# Fitting a minibinder to a thiazole biosynthesis protein

The binder covers a patch of loops and neighboring helices where hydrophobic and aromatic side chains lie beside polar ones. This surface belongs to the 4-methyl-5(B-hydroxyethyl)-thiazole monophosphate biosynthesis protein from Bacillota.

Target sequence: MKKTLILLANGYEEIEALTVVDFLRRADISIDLVSITGKLETVSAHGVHILADKLIEDIQGEEYDAIITPGGIPGATNLAENEKVTSLLQSFYKDNKLVASICASPLALEAAGIAEKVKGTCYPGFEGQIHFKEFSEEAVVKDGNVITSRGPATTSYFALAIIEALAGKETAEKVKNGTLMTFVEEALKA

The starting minibinder, 64 residues long: DRRDRSDRRDRRNRRIFRYYVIFIRAQNPGASHEEIREILEEYVDRFGDAGEEYRRFLRDYFRR

Co-folded model of the target and the binder:
């Protein structure tokens, strides 16, 4: 079973964090909510209080197959400024393990020296702060072991790309259908 | 020391404020400088205790 972690800083984007958690758990992929705040209590950018599963101080990065960062301000800033976060991102990247960052959280990829090496995307306007090797406006961008996406509305597709990378296309399609994304796509074509 | 911590807090707050400006501009393409200022004034009001620092940065950012 693949094991993943998602990093929660105070001010994280709750749609981006919780959609990834929900989708991966539907796919039977283990995901730990890991607080960087020094305590298990976290507060989202919009005031949602969630208890994380673990503190970043207590995890062993080698036990995980993927690291995920949600956006939000100041959440993304808090991630980018934390040396344990940037060190973990570097370790996962160098070990060819999955690194997935959405919205403003590629600021942490910039701080880790990863952004300059990959094609990626971010929330519109942050491309002046995040110096990707190649910038793209696609909803989800995968380059090697790095997946990036743009914001709350792209998160479900970001989560499906993570599932596909870890568990395959058939598993991702089951989650897409089970969450009614296919229905929404067909319903909105008119 | 205390002065150093205060200076780091001010630089951090200014950086966070600039990132909020990015969000607001992206949500309001084509908006005028004045329209963006008005939206950001409402945003700053949501910060509660931190809002005074952000209101000062807002005035400096849009001052003419």
């Amino acid at each position: 079973m693949k094991k993943t972690l998602i990093l929660l800083a105070n001010g994280y984007e709750e749609i981006e964090a919780l959609t990834v958690v929900d989708f991966l758990r539907r796919a039977d992929i283990s995901i730990d909510l890991v607080s960087i705040t020094g305590k298990l209590e976290t507060v989202s950018a919009h005031g949602v209080h969630i208890l994380a599963d673990k503190l970043i101080e207590d995890i062993q990065g080698e036990e995980y197959d993927a690291i995920i960062t949600p956006g939000g301000i100041p959440g993304a800033t808090n991630l980018a400024e934390n040396e344990k976060v940037t060190s973990l991102l570097q370790s996962f990247y160098k070990d060819n393990k999955l690194v997935a960052s959405i919205c403003a959280s590629p600021l942490a990829l910039e701080a880790a020296g990863i952004a300059e090496k990959v094609k990626g995307t971010c929330y519109p306007g942050f491309e002046g702060q995040i110096h990707f090797k190649e910038f793209s406006e696609e909803a989800v961008v995968k380059d090697g072991n790095v997946i990036t996406s743009r914001g709350p509305a792209t998160t479900s597709y970001f989560a499906l790309a993570i599932i596909e990378a870890l568990a395959g296309k058939e598993t991702a399609e089951k989650v897409k259908n089970g969450t009614l994304m296919t229905f929404v796509e067909e319903a909105l074509k008119a | 020391d205390r002065r150093d911590r205060s200076d780091r807090r001010d630089r951090r707050n200014r950086r966070i404020f600039r990132y909020y400006v990015i969000f607001i501009r992206a949500q309001n393409p084509g908006a005028s400088h004045e329209e963006i200022r008005e939206i950001l004034e409402e945003y700053v009001d949501r910060f509660g205790d931190a809002g005074e620092e952000y209101r000062r940065f807002l005035r400096d950012y849009f001052r003419r």

Every structure and binding outcome here comes from computation, not from experiment. Each variant is built on the working design, the best one so far, and compared with it. Substitutions are always in the binder, and target residues are identified as such.

## 1. F23W, A26W and Q27L

In the binder's second helix, F23 rests against target I73, Y123 and F126, A26 meets target Y123 and P124, and Q27 grazes target Y123. Would F23W, A26W and Q27L together loosen the binder's grip?

Yes, its predicted grip loosens, and no reliable bound structure emerges. Two bulky tryptophans may crowd this face of the helix, though no single substitution can be blamed.

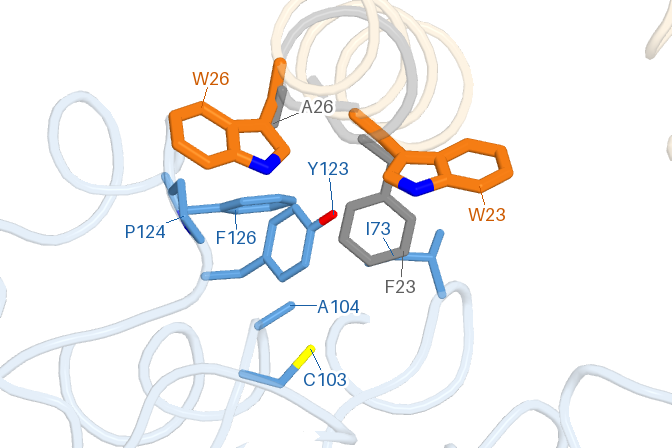
F23W and A26W near target I73, Y123, P124 and F126, with old side chains gray, new ones orange and target residues blue. Throughout, dashed lines are the polar contacts of just the one model drawn; the discussion ignores those that don't recur across predictions.

## 2. R12T, Y19V and Y20M

Loop residue R12 hydrogen-bonds to target N78 and forms a salt bridge with target E81. In the second helix, Y19 contacts target I73, L107, F126 and Q129, while Y20 lies against target I73 and hydrogen-bonds to its backbone. Is it true that R12T, Y19V and Y20M would outperform the working design?

No, the variant is predicted to underperform, and its placement is uncertain. Losing both aromatic rings may leave too little to cover target I73.

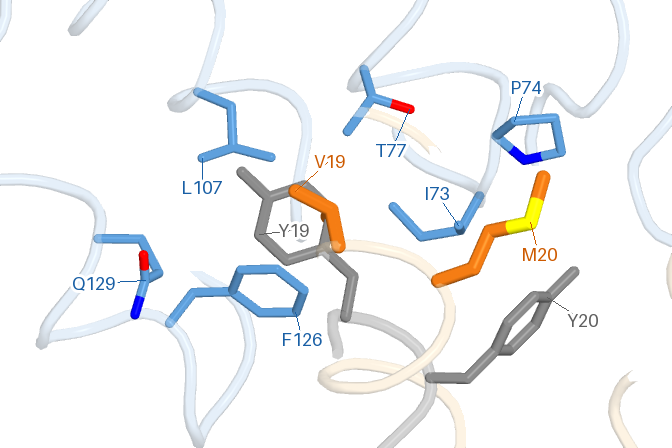
Y19V and Y20M beside target I73, L107, F126 and Q129.

## 3. Y19M and I22N

Y19 covers the target around I73 and L107, and I22, a turn along, lies on target G125 and F126. Do Y19M and I22N make a better binder?

No, the prediction is a worse one, without a dependable binding position. Polar asparagine may be a poor partner for the target's phenylalanine ring, although methionine could also contribute.

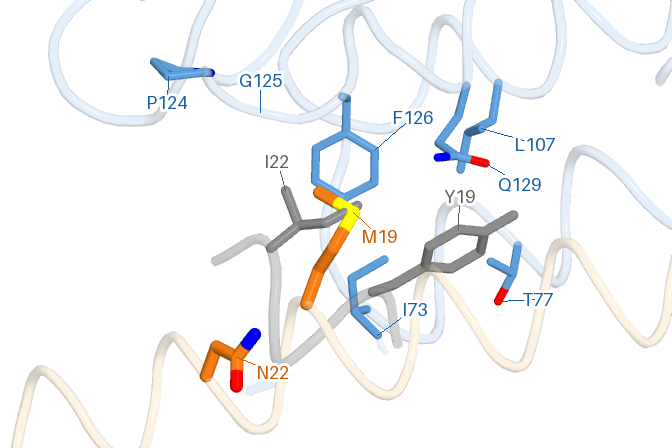
Y19M and I22N with target I73, L107, G125 and F126.

## 4. Y19H

Y19H alone replaces the ring touching target I73, L107, F126 and Q129. How should it rank against the working design?

Above it in predicted binding, so Y19H is carried forward. Histidine keeps contact with target L107 and F126, and both touches and hydrogen-bonds to target T77. Elsewhere, I22 reaches target Q129 and R12 loses its salt bridge. The smaller ring probably suits a spot where a hydroxyl borders hydrophobic side chains.

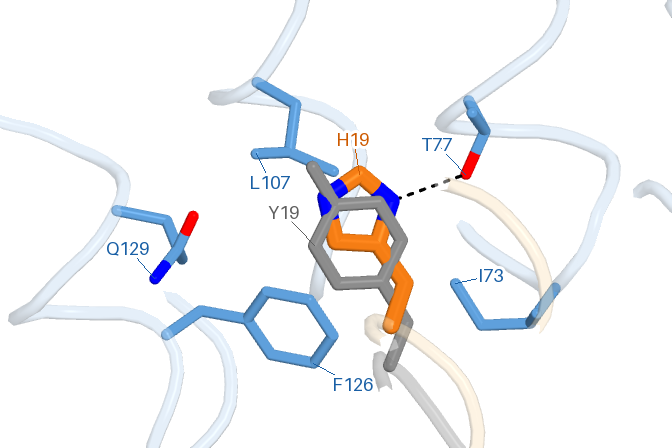
Y19H among target I73, T77, L107, F126 and Q129.

## 5. R12I, F23K and R63G

R12 still hydrogen-bonds to target N78, F23 leans on target Y123, and R63, in the fourth helix, has no lasting target contact. Could R12I, F23K and R63G weaken the interaction?

Yes, they are expected to weaken it greatly, and the complex cannot be modelled with confidence. Placing a charged lysine against a largely nonpolar surface is a plausible cause.

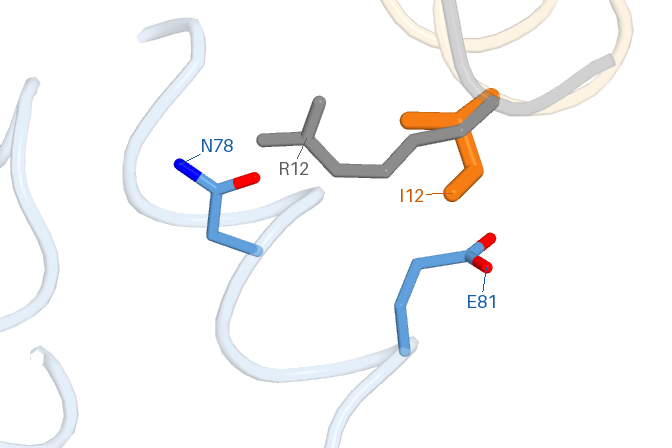
An overlay of R12I near target N78 and E81.

## 6. I16P and Y43N

I16, early in the second helix, touches target P74 and T77, while Y43, in the third, makes no consistent contact. Would I16P and Y43N leave the binder binding any differently?

Yes, more strongly by prediction, and both are kept. P16 retains contact with target T77. H19 now meets target I73, Q27 meets target Y123, and R46 hydrogen-bonds to the backbone of target I73, though A26 leaves target P124. Proline is often tolerated near a helix's start and may adjust its seating, but Y43N could matter too.

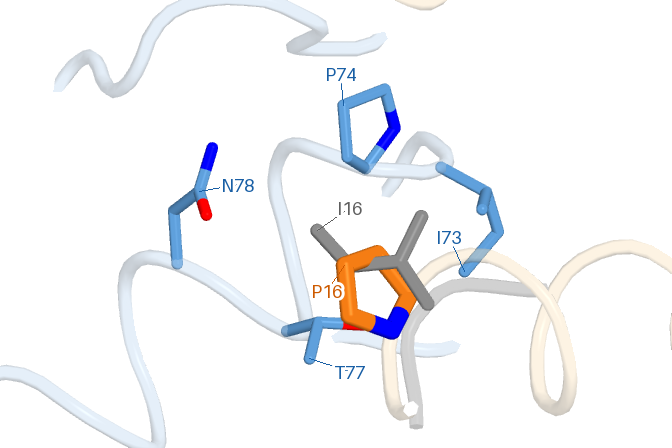
I16P beside target I73, P74, T77 and N78.

## 7. R12I

By now R12 only brushes target E81. If the R12I variant were made, would it lose grip?

No, its computed grip tightens, and R12I joins the working design. Isoleucine makes no stable target contact, so the contacts do not explain the gain.

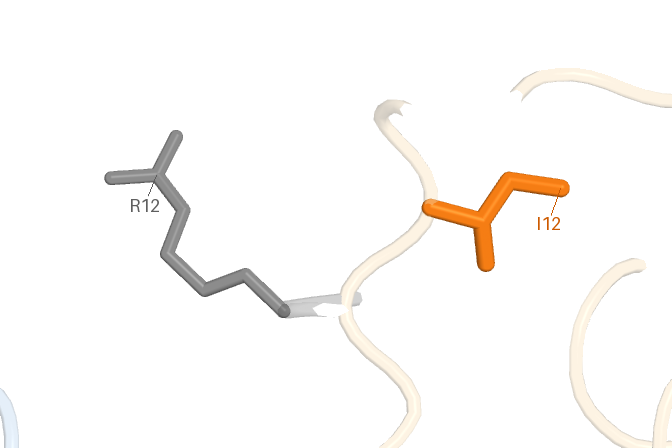
An overlay of R12I, with no target residue near enough to draw.

## 8. P16T, H19Q and Q27L

P16 touches target T77. H19 hydrogen-bonds to that threonine amid target I73, L107 and F126, and Q27 touches and hydrogen-bonds to target Y123. Is it true that P16T, H19Q and Q27L would outperform the working design?

No, predicted binding falls far short, with no trustworthy bound arrangement. Glutamine lacks histidine's ring and leucine's side chain cannot hydrogen-bond, so several losses may add up.

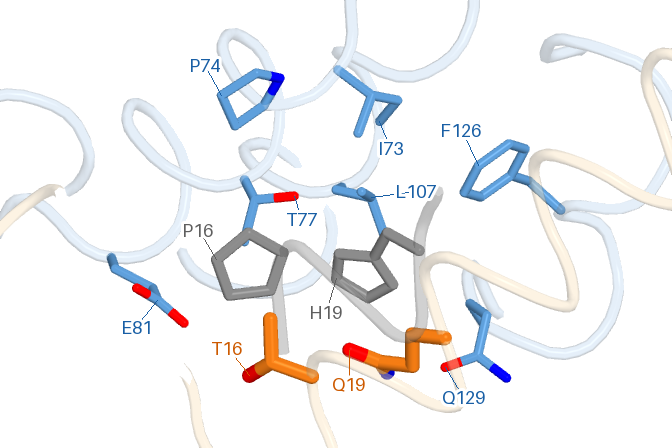
H19Q and P16T overlaid near target I73, P74, T77, L107 and F126.

## 9. S6R and P16T

S6, in the first helix, has no regular target partner, while P16 sits against target T77. Do S6R and P16T improve the binder?

No, they make it worse in the model. T16 touches target P74 instead. A26 gains contact with target Y123 and R46 bonds to the backbone of target A45, but H19 and R46 lose their packing against target I73, and Q27 against target Y123. This suggests a less favorable seating of the binder.

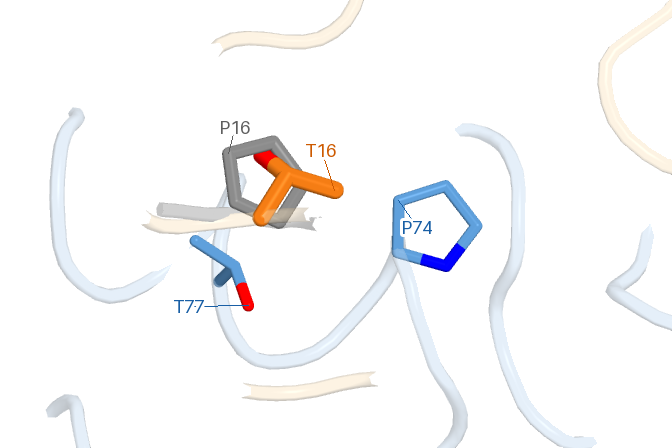
P16T next to target P74 and T77.

## 10. R15N, H19R and I22V

Along the second helix, R15 forms a salt bridge with target E81, H19 nestles among target I73, T77, L107 and F126, and I22 covers target G125, F126 and Q129. Where should a variant with R15N, H19R and I22V rank?

Far below the working design in predicted binding, and it finds no convincing position on the target. It removes a charge pair, puts a long cation in a mostly hydrophobic site and shortens a packing side chain, any of which could hurt.

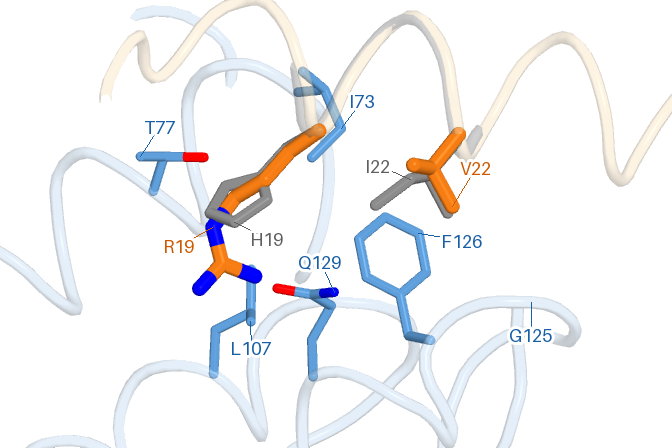
H19R and I22V overlaid near target T77, L107, G125 and F126.

## 11. R18E, F23L and E52P

F23 contacts target I73, Y123 and F126, whereas R18 in the second helix and E52 in the fourth hold no steady contact. Could R18E, F23L and E52P weaken the interaction?

Unlikely; they are predicted to strengthen it, and all three are carried forward. L23 touches the same target residues, while E18 and P52 stay out of the interface. Leucine may fit more comfortably, or the other substitutions may help the fold; the contacts do not settle it.

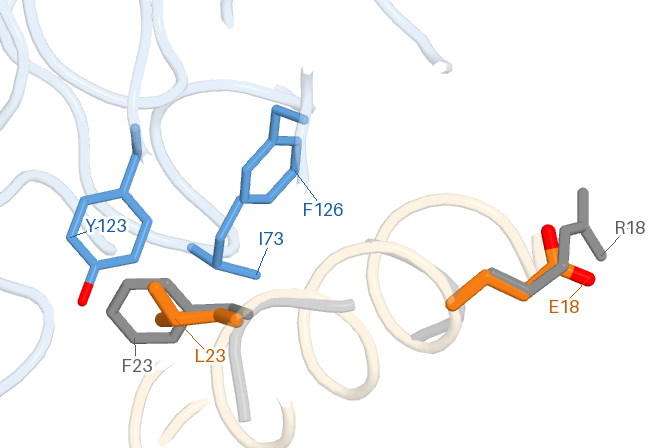
F23L and R18E with target I73, Y123 and F126.

## 12. R9Q, R25Q and A26G

R9 in the first helix and R25 in the second lack stable target contacts, and A26 just skims target Y123 and P124. Would R9Q, R25Q and A26G change binding?

Yes, it is expected to be weaker. G26 skims the same residues, so the contacts offer no explanation. Glycine's flexibility may destabilize the helix.

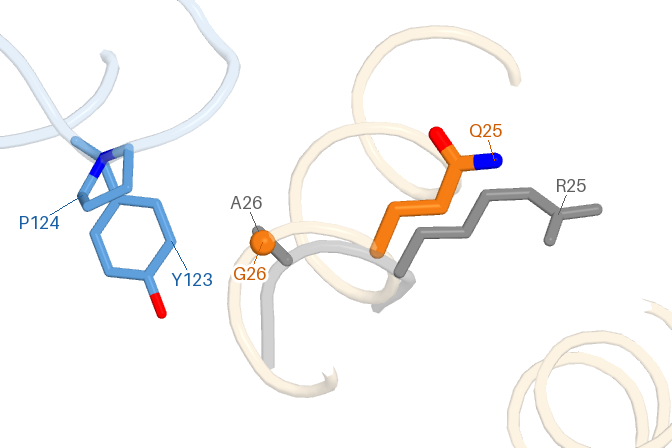
A26G and R25Q with target Y123 and P124.

## 13. H19K

H19 fits against target I73, L107 and F126 while hydrogen-bonding to target T77. Would H19K alone cost the binder its grip?

Yes, the predicted grip loosens sharply, leaving no reliable complex. Lysine can donate hydrogen bonds, but its flexible chain probably cannot replace a flat ring, and its charge would be costly to bury.

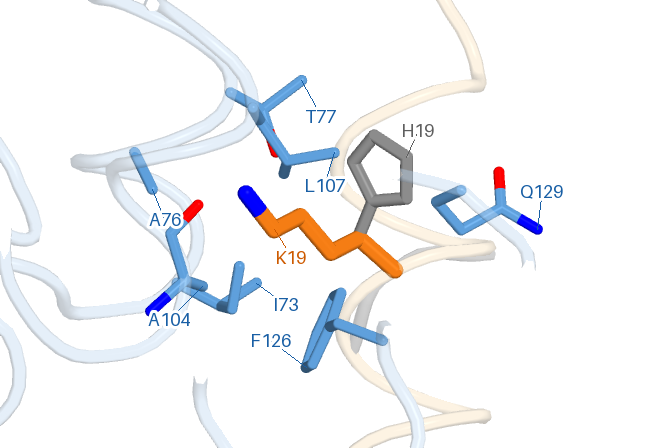
H19K overlaid among target I73, T77, L107 and F126.

## 14. R46F

From the third helix, R46 lies along target A45, I73 and P74 and hydrogen-bonds to the backbone of target I73. Is it true that R46F would outperform the working design?

No, it underperforms in the prediction. F46 touches only target I73. H19 also loses target I73, L23 loses target F126, and Q27 loses target Y123. Arginine's reach and hydrogen-bonding tip, which phenylalanine lacks, seem to help seat the wider interface.

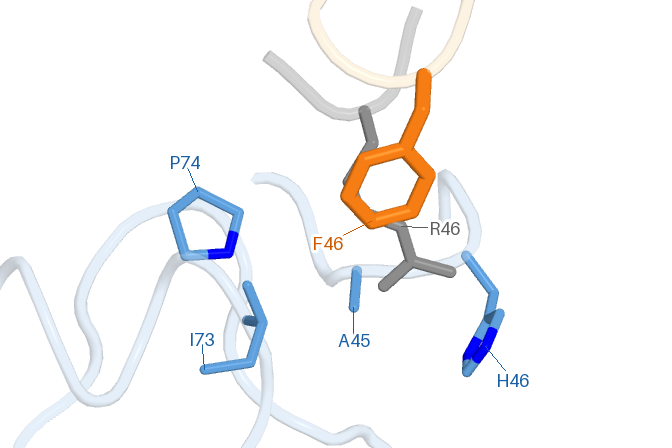
R46F beside target A45, H46, I73 and P74.

## 15. F47Y

F47, also in the third helix, rests on target P74. Does F47Y make this a better binder?

No, a much worse one is predicted. Y47 has no lasting target contact, Q27 slips off target Y123, and R46 no longer packs against target A45 or I73. The added hydroxyl may lack room or a polar partner, displacing the ring from the proline.

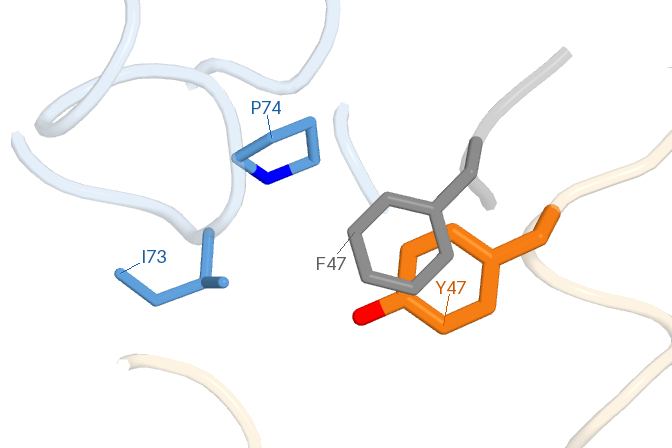
F47Y near target I73 and P74.

## 16. D1N and P16T

D1, at the binder's tip, has no consistent target contact, and P16 meets target T77. How should D1N with P16T rank against the working design?

Below it in computed binding. T16 moves to target P74, while H19 loses target I73, Q27 loses target Y123, and R46 loses target A45. N1 remains unengaged, and the resemblance to variant 9 points toward P16T as the cause.

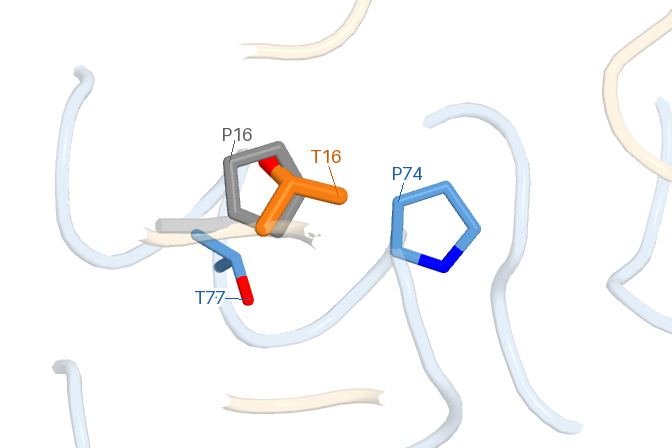
P16T alongside target P74 and T77.

## 17. R15Y and F47H

R15 lies against target E81 in a salt bridge, and F47 covers target P74. Could R15Y and F47H weaken the interaction?

Yes, severely, according to the prediction, and the bound position becomes uncertain. Tyrosine cannot supply the positive charge, and histidine is a more polar partner for the target's proline. Either could be responsible.

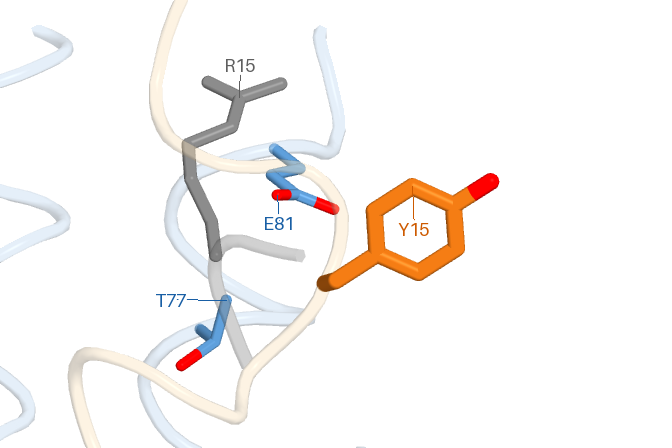
R15Y near target T77 and E81.

## 18. P16T and Y54M

P16 rests on target T77, while Y54, in the fourth helix, has no steady target partner. Would P16T and Y54M leave binding any different?

Yes, modelled binding is weaker. T16 only grazes target I73, P74 and T77, and M54 stays unengaged. I12 gains contact with target E81, but N13 loses its hydrogen bond there, L23 loses target F126, and Q27 loses target Y123. Proline's rigidity may again be what is missing.

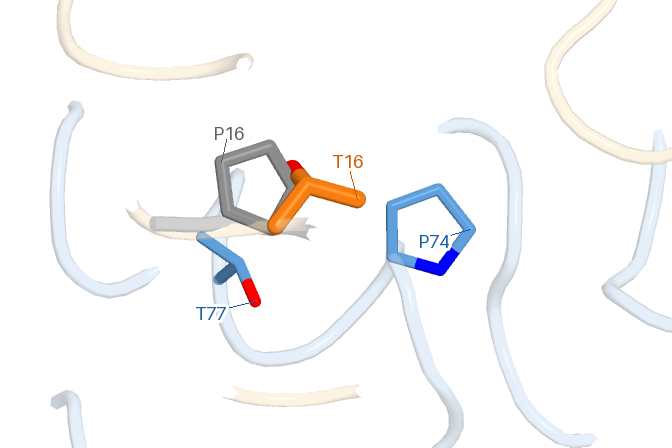
P16T with target P74 and T77.

## What does this target want from a binder?

The best design is variant 11, which carries R12I, I16P, R18E, Y19H, F23L, Y43N and E52P. It is predicted to bind far better than the start, with a confidently modelled interface.

Its sequence: DRRDRSDRRDRINRRPFEHYVILIRAQNPGASHEEIREILEENVDRFGDAGPEYRRFLRDYFRR

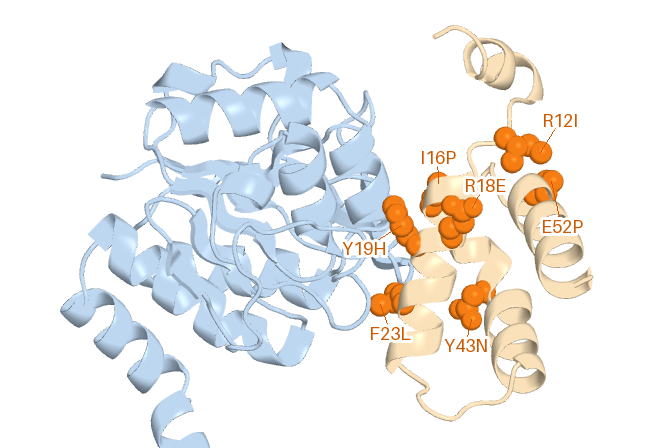
The whole final complex, with the target pale blue, the binder pale orange and side chains that differ from the start as orange spheres.

The predictions favor a helix that lays hydrophobic side chains across target I73, Y123 and F126, here the binder's Y20, I22 and L23, with Q27 also resting on target Y123. At position 19 they favor histidine, a compact ring that both packs and hydrogen-bonds to target T77. Tyrosine does less well there, and lysine far less.

At the polar edge, the favored design pairs N13 and R15 with target E81 and sets P16 against target T77. From the third helix, it offers arginine at 46 to the backbone of target I73 and phenylalanine at 47 to target P74.

The predictions argue most directly against lysine at 19, phenylalanine at 46 and tyrosine at 47. Threonine at 16, lysine or tryptophan at 23, glycine or tryptophan at 26, and replacing R15 or I22 also look unfavorable, though each appears only alongside other substitutions.